# Tuning a nanobody against a lipocalin-like protein

The surface covered by this nanobody, on a lipocalin-like protein from Christiangramia, combined strands bearing hydrophobic and aromatic side chains with loops carrying glycine, proline, isoleucine and several charged residues. All structures and binding effects described here were computed, and experiments would be needed to confirm them.

Target sequence: MRKLIILFVASIFLSSCSSSDDSLLIVDLTVDSLSGTWKMTDAYVSPGGETTWQTVENGREYTFSPNGNFNATQDECPTGTYNLDLDENTLSFTCTNDTESMRSFRVVSITESEMEISYIGCIEACIYRYRKQ

Starting nanobody: QVKLQESGGGLVQPGESLTLSCAVSVRLDILFSTGWYRQAPGKQREMVASISSRGRTKYLDSVKGRFTVSRDNTKNTVKLQMNSLKPEDTAIYYCNALTEEDYNFDHYWGQGTQVTVSS

A model of the two together, with the target as the first chain:
């Protein structure tokens, strides 16, 4: 007797599946592909242990300008400059008041309409989805 | 607020060991990470070792195999064991905690402790 082997299929595997709903083609990270306004729609965040994607209502917006400036809603750093490291796919922010320049993300993927970025300071999962407005 | 207090820095010879300790004012299991950064004169602050709430660790490549981060959740302390110290390890070492609130990450820092490895 027995066995109660419940295989929990972690929902983590679903986020990596290609489907017709994921038909948006990944594009290269460039100043042009990044430029525009992006609204946070989902977060995959855990200090440790398992988590799931959570919908973000009325999320933060980032607007990236081709000249290297950004602005943000709902952020302690509402304006500043950004830097792209295209070799490492890294997006780094410098606030107008340059005391908090340690905010950097790896761009996990970008399409014409969606972007996933991961906070480089996390050991576990700190991944955010943004949708182009 | 998270308050952090380092101890254990000092002057040592190459090849010697030191243990840094950090007292943290909150439970470690609610933090995204705790760990150690360092800053040498004229250089940017860099992550040396970090440990997550469930014990997963991450290390700077140049210290792997020599340094070990650990924690004691009952005492709210984080330690850095530094073995086989080299002159390039000379820096101010900062204890760090990472928190997250409303998708904003905040780093909290101690005042730092000097580690000097003579050349």
């Amino acid at each position: 007797m027995r066995k109660l082997i419940i295989l929990f299929v972690a929902s983590i595997f679903l986020s990596s599946c290609s489907s017709s709903d994921d038909s948006l083609l990944i594009v290269d990270l460039t100043v042009d592909s990044l430029s525009g306004t992006w609204k946070m729609t989902d977060a995959y965040v855990s200090p440790g242990g398992e988590t799931t994607w959570q919908t973000v209502e009325n999320g933060r917006e980032y607007t990236f300008s081709p000249n290297g400036n950004f602005n943000a809603t709902q952020d302690e750093c509402p304006t500043g400059t950004y830097n792209l490291d295209l070799d490492e796919n890294t997006l780094s922010f410098t606030c107008t008041n340059d005391t908090e320049s340690m905010r950097s993300f790896r761009v996990v993927s970008i399409t014409e309409s969606e972007m996933e970025i991961s906070y480089i300071g996390c050991i576990e999962a700190c991944i955010y989805r943004y949708r182009k407005q | 607020q998270v308050k952090l207090q380092e101890s254990g820095g000092g002057l040592v010879q190459p090849g010697e060991s030191l243990t840094l300790s950090c007292a943290v004012s909150v439970r470690l299991d609610i933090l995204f990470s705790t760990g150690w950064y360092r800053q040498a004169p004229g250089k940017q602050r860099e992550m040396v070792a970090s440990i997550s709430s469930r014990g997963r660790t991450k290390y700077l490549d140049s210290v792997k195999g020599r340094f070990t981060v650990s924690r004691d959740n009952t005492k709210n302390t984080v330690k850095l064991q530094m073995n086989s110290l080299k002159p390039e390890d000379t820096a101010i070492y900062y204890c760090n905690a990472l928190t997250e609130e409303d998708y904003n990450f905040d780093h909290y820092w101690g005042q730092g402790t000097q580690v000097t490895v003579s050349s």

Numbering is sequential along each chain, not by an antibody scheme. At the start, the binder's CDR1 placed F32 among target V45, S46, P47, C122 and C126. CDR2 met the target's P47–G49 loop, I123 and E124, while CDR3 stretched from target Y119 and Y128 to M40, V56 and R60. Each trial mutated the best design so far, called the template, and was compared with it.

## Trial 1: F32Y

Predicted binding was weaker with F32Y in CDR1. The tyrosine kept most of the phenylalanine's contacts and hydrogen-bonded to the target's S46 backbone, but lost target V45. Binder S52 also traded its hydrogen bond with target E124 for one with the P47 backbone and left I123. These losses may have outweighed the new bonds, and the template stayed unchanged.

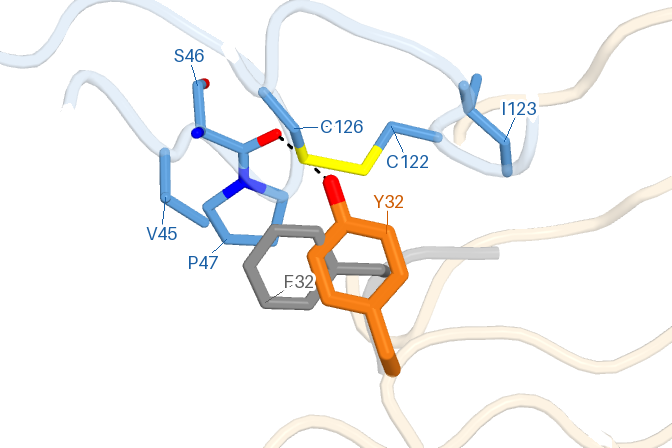
F32Y beside target V45, S46, P47, C122, I123 and C126, with the old side chain gray, the new one orange and target residues blue. In every panel, a dashed line is a polar contact in that particular model; the text follows the consensus of the predictions, so the two can differ.

## Trial 2: F32R, R54S, H107S

The combination of F32R, R54S and H107S ranked lower. It yielded no reliable binding geometry, so only the old contacts offered clues. Arginine brought charge to a largely nonpolar site, while the short serines replaced binder R54, which had lain against target G48 and G49, and H107, which had hydrogen-bonded to target Y119.

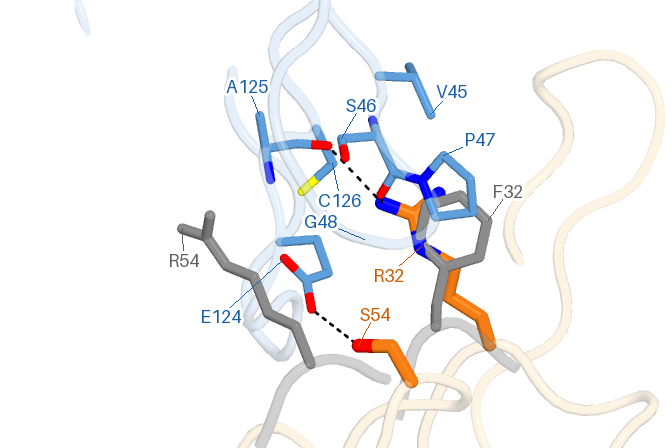
F32R and R54S with target V45, S46, P47, G48, E124, A125 and C126.

## Trial 3: L98W, Y103M, F105I

With L98W, Y103M and F105I in CDR3, the design came out far behind in the prediction, and its placement was uncertain. Binder L98 and F105 had shared target Y119 and C122, while Y103 had covered target M40, A43, V56 and Y128. Enlarging the leucine while removing both rings may have spoiled the loop's fit.

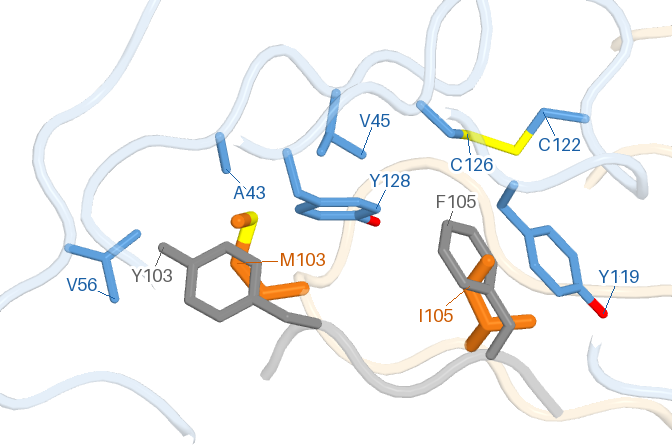
Y103M and F105I laid onto the earlier design's pose, near target A43, V45, V56, Y119, C122, C126 and Y128.

## Trial 4: I51L, R54G, F105M

Together, I51L, R54G and F105M were expected to reduce affinity greatly. No dependable complex emerged. Binder I51 had only grazed target I123, so likelier causes were losing the R54 side chain beside the target's glycines or the binder's F105 ring between target Y119 and Y128.

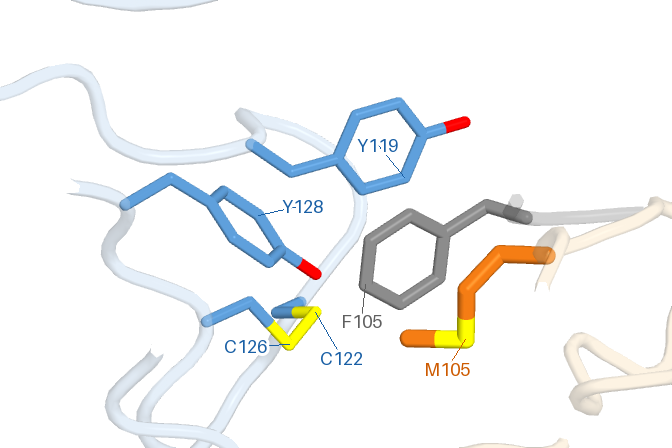
F105M laid onto the earlier design's pose, with target Y119, C122, C126 and Y128.

## Trial 5: S52T

On its own, S52T in CDR2 ranked lower. Threonine kept contact with target I123 but exchanged the serine's hydrogen bond to E124 for one to the P47 backbone. Neighbouring binder S53 lost its bonds to the target's P47 and G48 backbone, suggesting that the extra methyl group unsettled this arrangement of the loop.

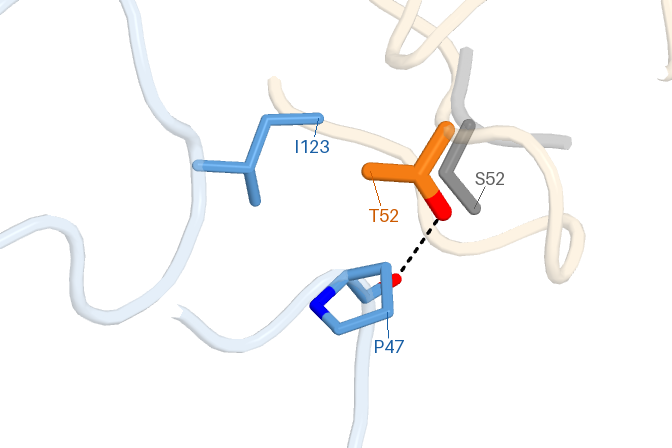
S52T near target P47 and I123, with the old binder laid onto the new pose.

## Trial 6: S52T, D102E, Y103M

Predicted binding was much weaker for S52T, D102E and Y103M, with no trustworthy pose. Binder D102 had been only marginally in contact with target R60. Methionine could not reproduce the broad, flat face of binder Y103, a plausible cost on top of S52T, although the effects were not separated.

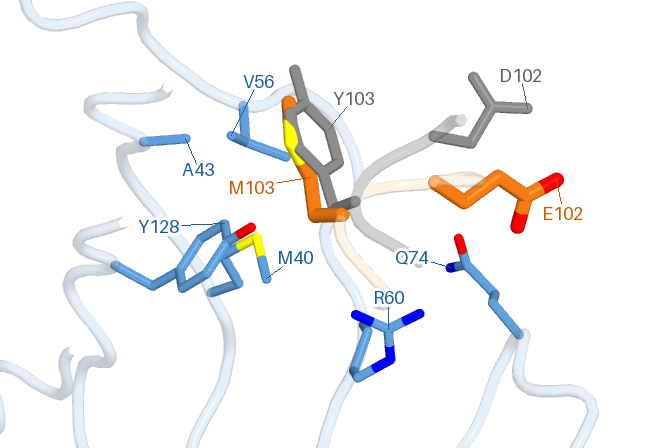
Y103M and D102E among target M40, A43, V56, R60, Q74 and Y128.

## Trial 7: S33I, Y103F, F105Y

The variant carrying S33I, Y103F and F105Y ranked far lower and could not be placed reliably. Both CDR3 rings survived, with a hydroxyl effectively moving from one to the other. That hydroxyl may have fitted poorly near target C122 and C126, or the bulkier binder I33 may have crowded target I123.

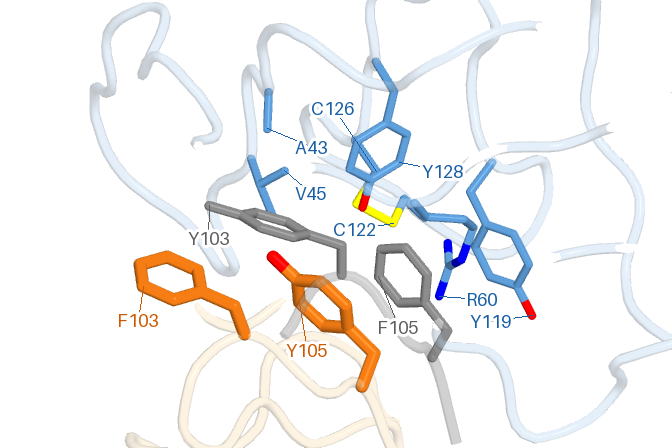
F105Y and Y103F laid onto the earlier design's pose, beside target A43, V45, R60, Y119, C122, C126 and Y128.

## Trial 8: F32N, Y103H, D106Y

Combining F32N, Y103H and D106Y left predicted binding about the same. Binder N32 only brushed the site phenylalanine had filled, while H103 kept target M40, V56, Y128 and the main-chain bond to R60. Binder Y106 replaced an acid near target E76, turning a like-charge pairing into a hydrogen bond. Gains and losses may have cancelled, and none of the mutations was kept.

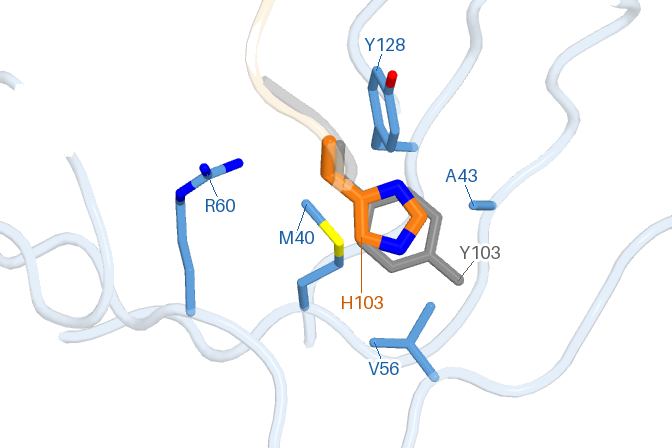
Y103H with target M40, A43, V56, R60 and Y128.

## Trial 9: R56L, E100N, F105I

R56L, E100N and F105I together ranked level with the template and were not retained. Binder position 56 shifted from target I123 to E124, and N100 hydrogen-bonded to target Y128, which the glutamate had scarcely reached. Binder I105 lost the two cysteines but kept target Y119 and Y128 and added the target's own F105. A ring was therefore dispensable here, at least with these partners.

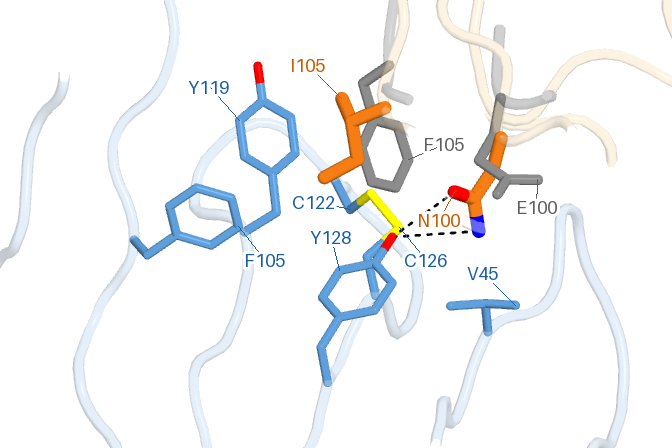
F105I and E100N near target V45, F105, Y119, C122, C126 and Y128.

## Trial 10: K58W

K58W made no appreciable difference to predicted affinity. The lysine had skimmed target I120 and I123, whereas tryptophan rested against I123. Binder S53 meanwhile lost its bond to target G48, and R54 left target G49, perhaps offsetting the added hydrophobic contact. The starting design remained the template.

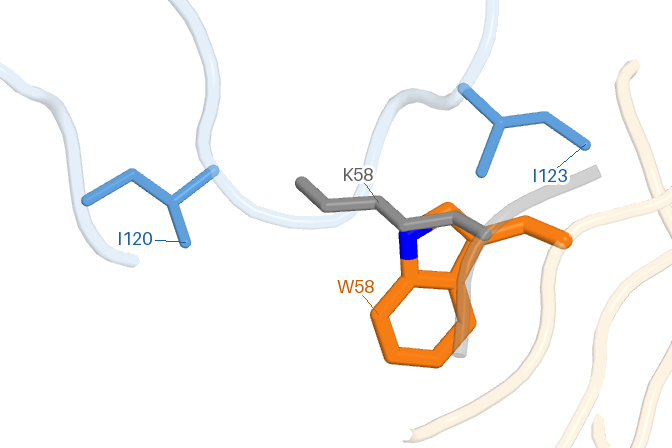
K58W beside target I120 and I123.

## Trial 11: S52L, R56F, N104W

S52L, R56F and N104W put the design far behind in the prediction, with its orientation unresolved. All replaced polar side chains with hydrophobic ones. Leucine could not reproduce binder S52's hydrogen bond to target E124, and tryptophan was an unlikely substitute for N104's bond to target R60. Binder F56 may also have fitted poorly by target I123.

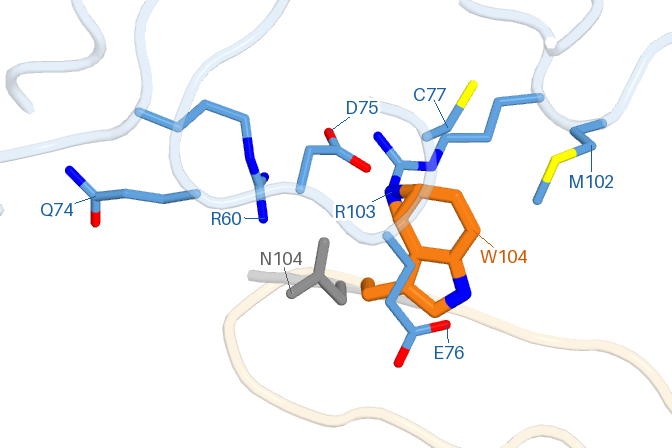
N104W with target R60, Q74, D75, E76, C77, M102 and R103.

## Trial 12: F32Y, S52Y, Y103L

A large drop in affinity was expected from F32Y, S52Y and Y103L. Without a credible model of the complex, the cause remained tentative. Tyrosine may have been too large for binder position 52, beside target I123 and E124, and leucine removed the ring that had spanned target M40 and Y128.

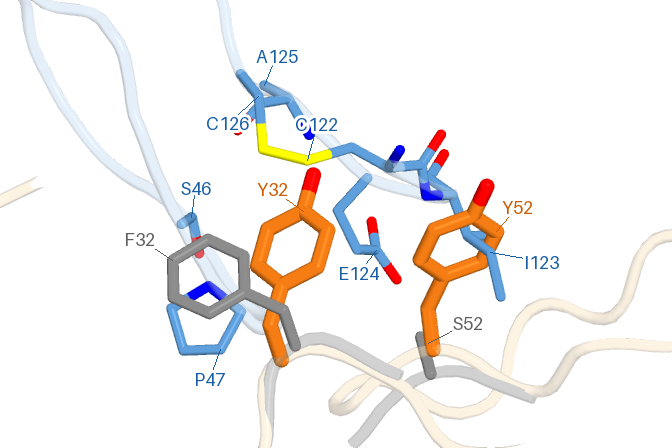
F32Y and S52Y laid onto the earlier design's pose, near target S46, P47, C122, I123, E124, A125 and C126.

## Trial 13: F32Y, T57I, L98F

With F32Y, T57I and L98F, predicted binding was stronger, and this design became the template. Binder Y32 hydrogen-bonded to the backbone of target S46, E124 and A125. F98 kept the leucine's contacts with target Y119, G121 and C122, while position 57 made no stable contact before or after. Binder S52 again switched from target E124 to P47.

Because F32Y alone had ranked lower, the gain evidently needed at least one of its companions. The larger F98 may have helped seat the tyrosine, since both touched target C122, but no variant isolated that effect.

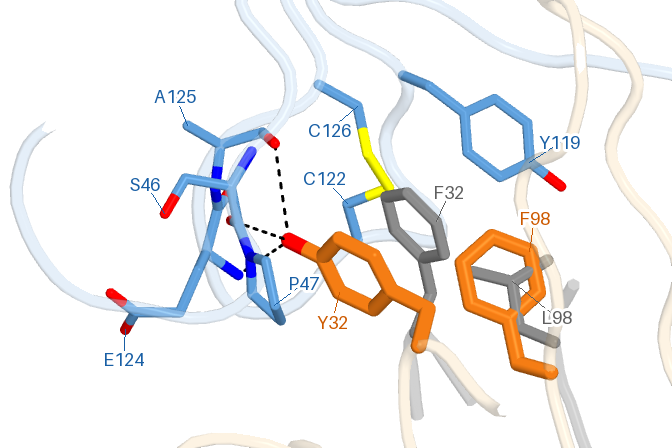
F32Y and L98F among target S46, P47, Y119, C122, E124, A125 and C126.

## Trial 14: I51V, R54M, E100Y

Against the new template, I51V, R54M and E100Y ranked much lower and gave no convincing pose. Binder I51 had been peripheral, but R54 had hydrogen-bonded to the target's G48 backbone, and E100 had touched target V45 and bonded to Y128. Disrupting those polar links could explain the decline.

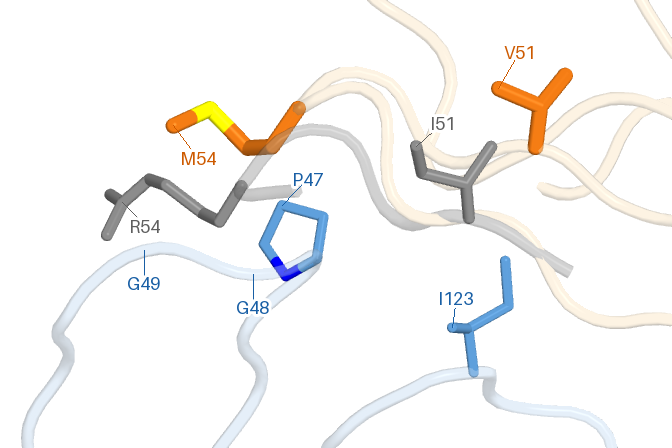
R54M and I51V with target P47, G48, G49 and I123.

## Trial 15: S50N

The single CDR2 mutation S50N made predicted binding far weaker. Serine had sat against target I123, whereas asparagine made only glancing contact, and binder F105 lost target R103. A larger, polar amide may have suited the isoleucine poorly, though these modest changes did not fully explain so large a drop.

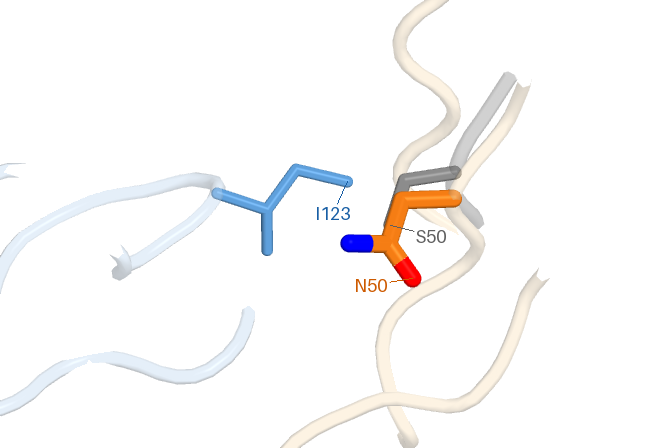
S50N next to target I123.

## Trial 16: K58W

Retried on the current template, K58W came out far behind in the prediction. Lysine already lay against target I123 here, so tryptophan gained no new partner. Binder M47 picked up target G121 and I123, while S52 lost its packing against target P47. The ring may have displaced CDR2, but the contacts left the size of the penalty unexplained.

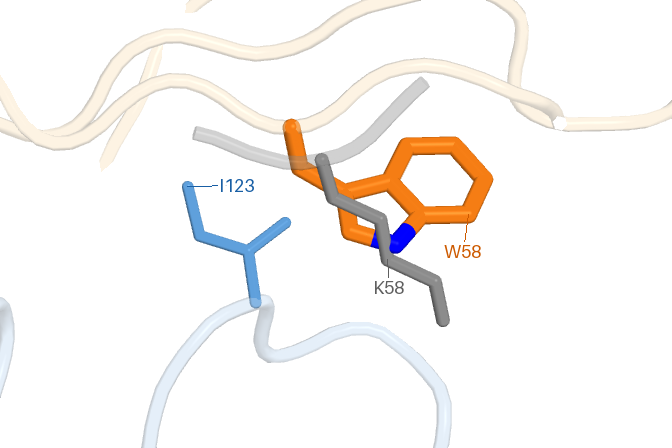
K58W alongside target I123.

## Trial 17: S52T

This time S52T was expected to enhance affinity, and it was kept. Like the template's serine, threonine hydrogen-bonded to the target's P47 backbone and touched P47 and I123. Unlike in trial 5, there was no E124 bond to surrender, so the methyl group may simply have tightened an existing fit.

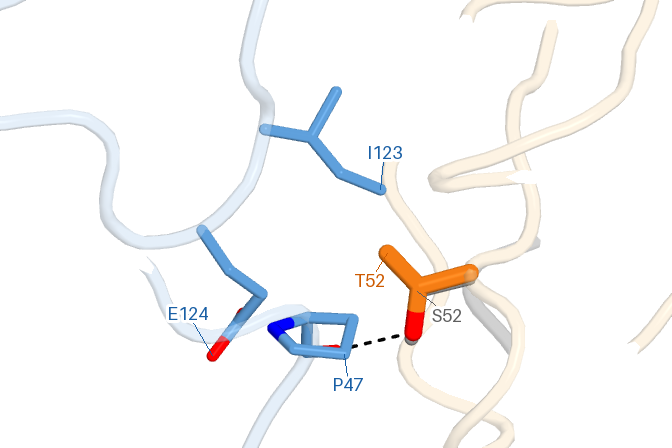
S52T with target P47, I123 and E124.

## The final design and what the predictions favored

The best design carried F32Y, S52T, T57I and L98F. It ranked far higher than the start, and its interface was predicted with confidence.

Final nanobody: QVKLQESGGGLVQPGESLTLSCAVSVRLDILYSTGWYRQAPGKQREMVASITSRGRIKYLDSVKGRFTVSRDNTKNTVKLQMNSLKPEDTAIYYCNAFTEEDYNFDHYWGQGTQVTVSS

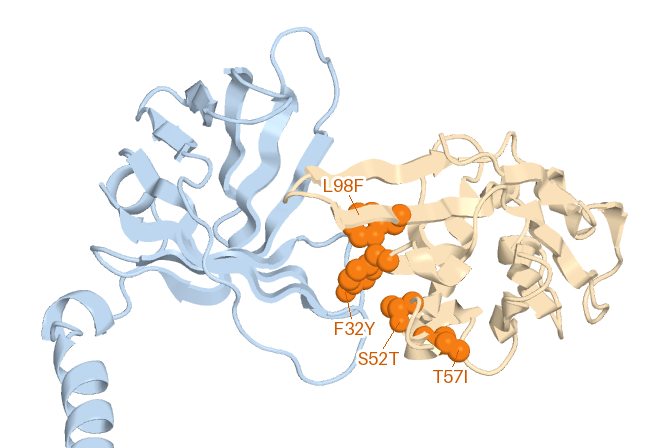
The whole final complex, with the target pale blue, the binder pale orange and side chains differing from the start as orange spheres.

The predictions favored rings around target C122: tyrosine at binder position 32, reaching the S46, E124 and A125 backbone, and phenylalanine at 98, against Y119. These succeeded only as a set with I57. In CDR3, Y103 covered target M40, A43, V56 and Y128, and binder F105 sat against target Y119 and Y128. Histidine at 103 and isoleucine at 105 were tolerated in particular combinations, but every variant lacking a ring at 103 ranked far lower.

Near target P47 and I123, the models preferred small hydroxyl side chains: serine at binder position 50 and, once the loop faced P47, threonine at 52. Polar binder residues completed the interface, with R54 bonding to target G48, R56 forming a salt bridge with E124, E100 bonding to Y128, N104 to R60 and R103, and H107 to Y119. Binder D106 remained near the like-charged target E76, and its replacement was never tested alone.

The predictions argued against asparagine at 50, tryptophan at 58 in the later template, and combinations that put bulk at 52 or removed R54. Overall they favored aromatic cover for the target's hydrophobic patch and compact, hydrogen-bonding residues along its loops, with each substitution judged alongside its neighbours.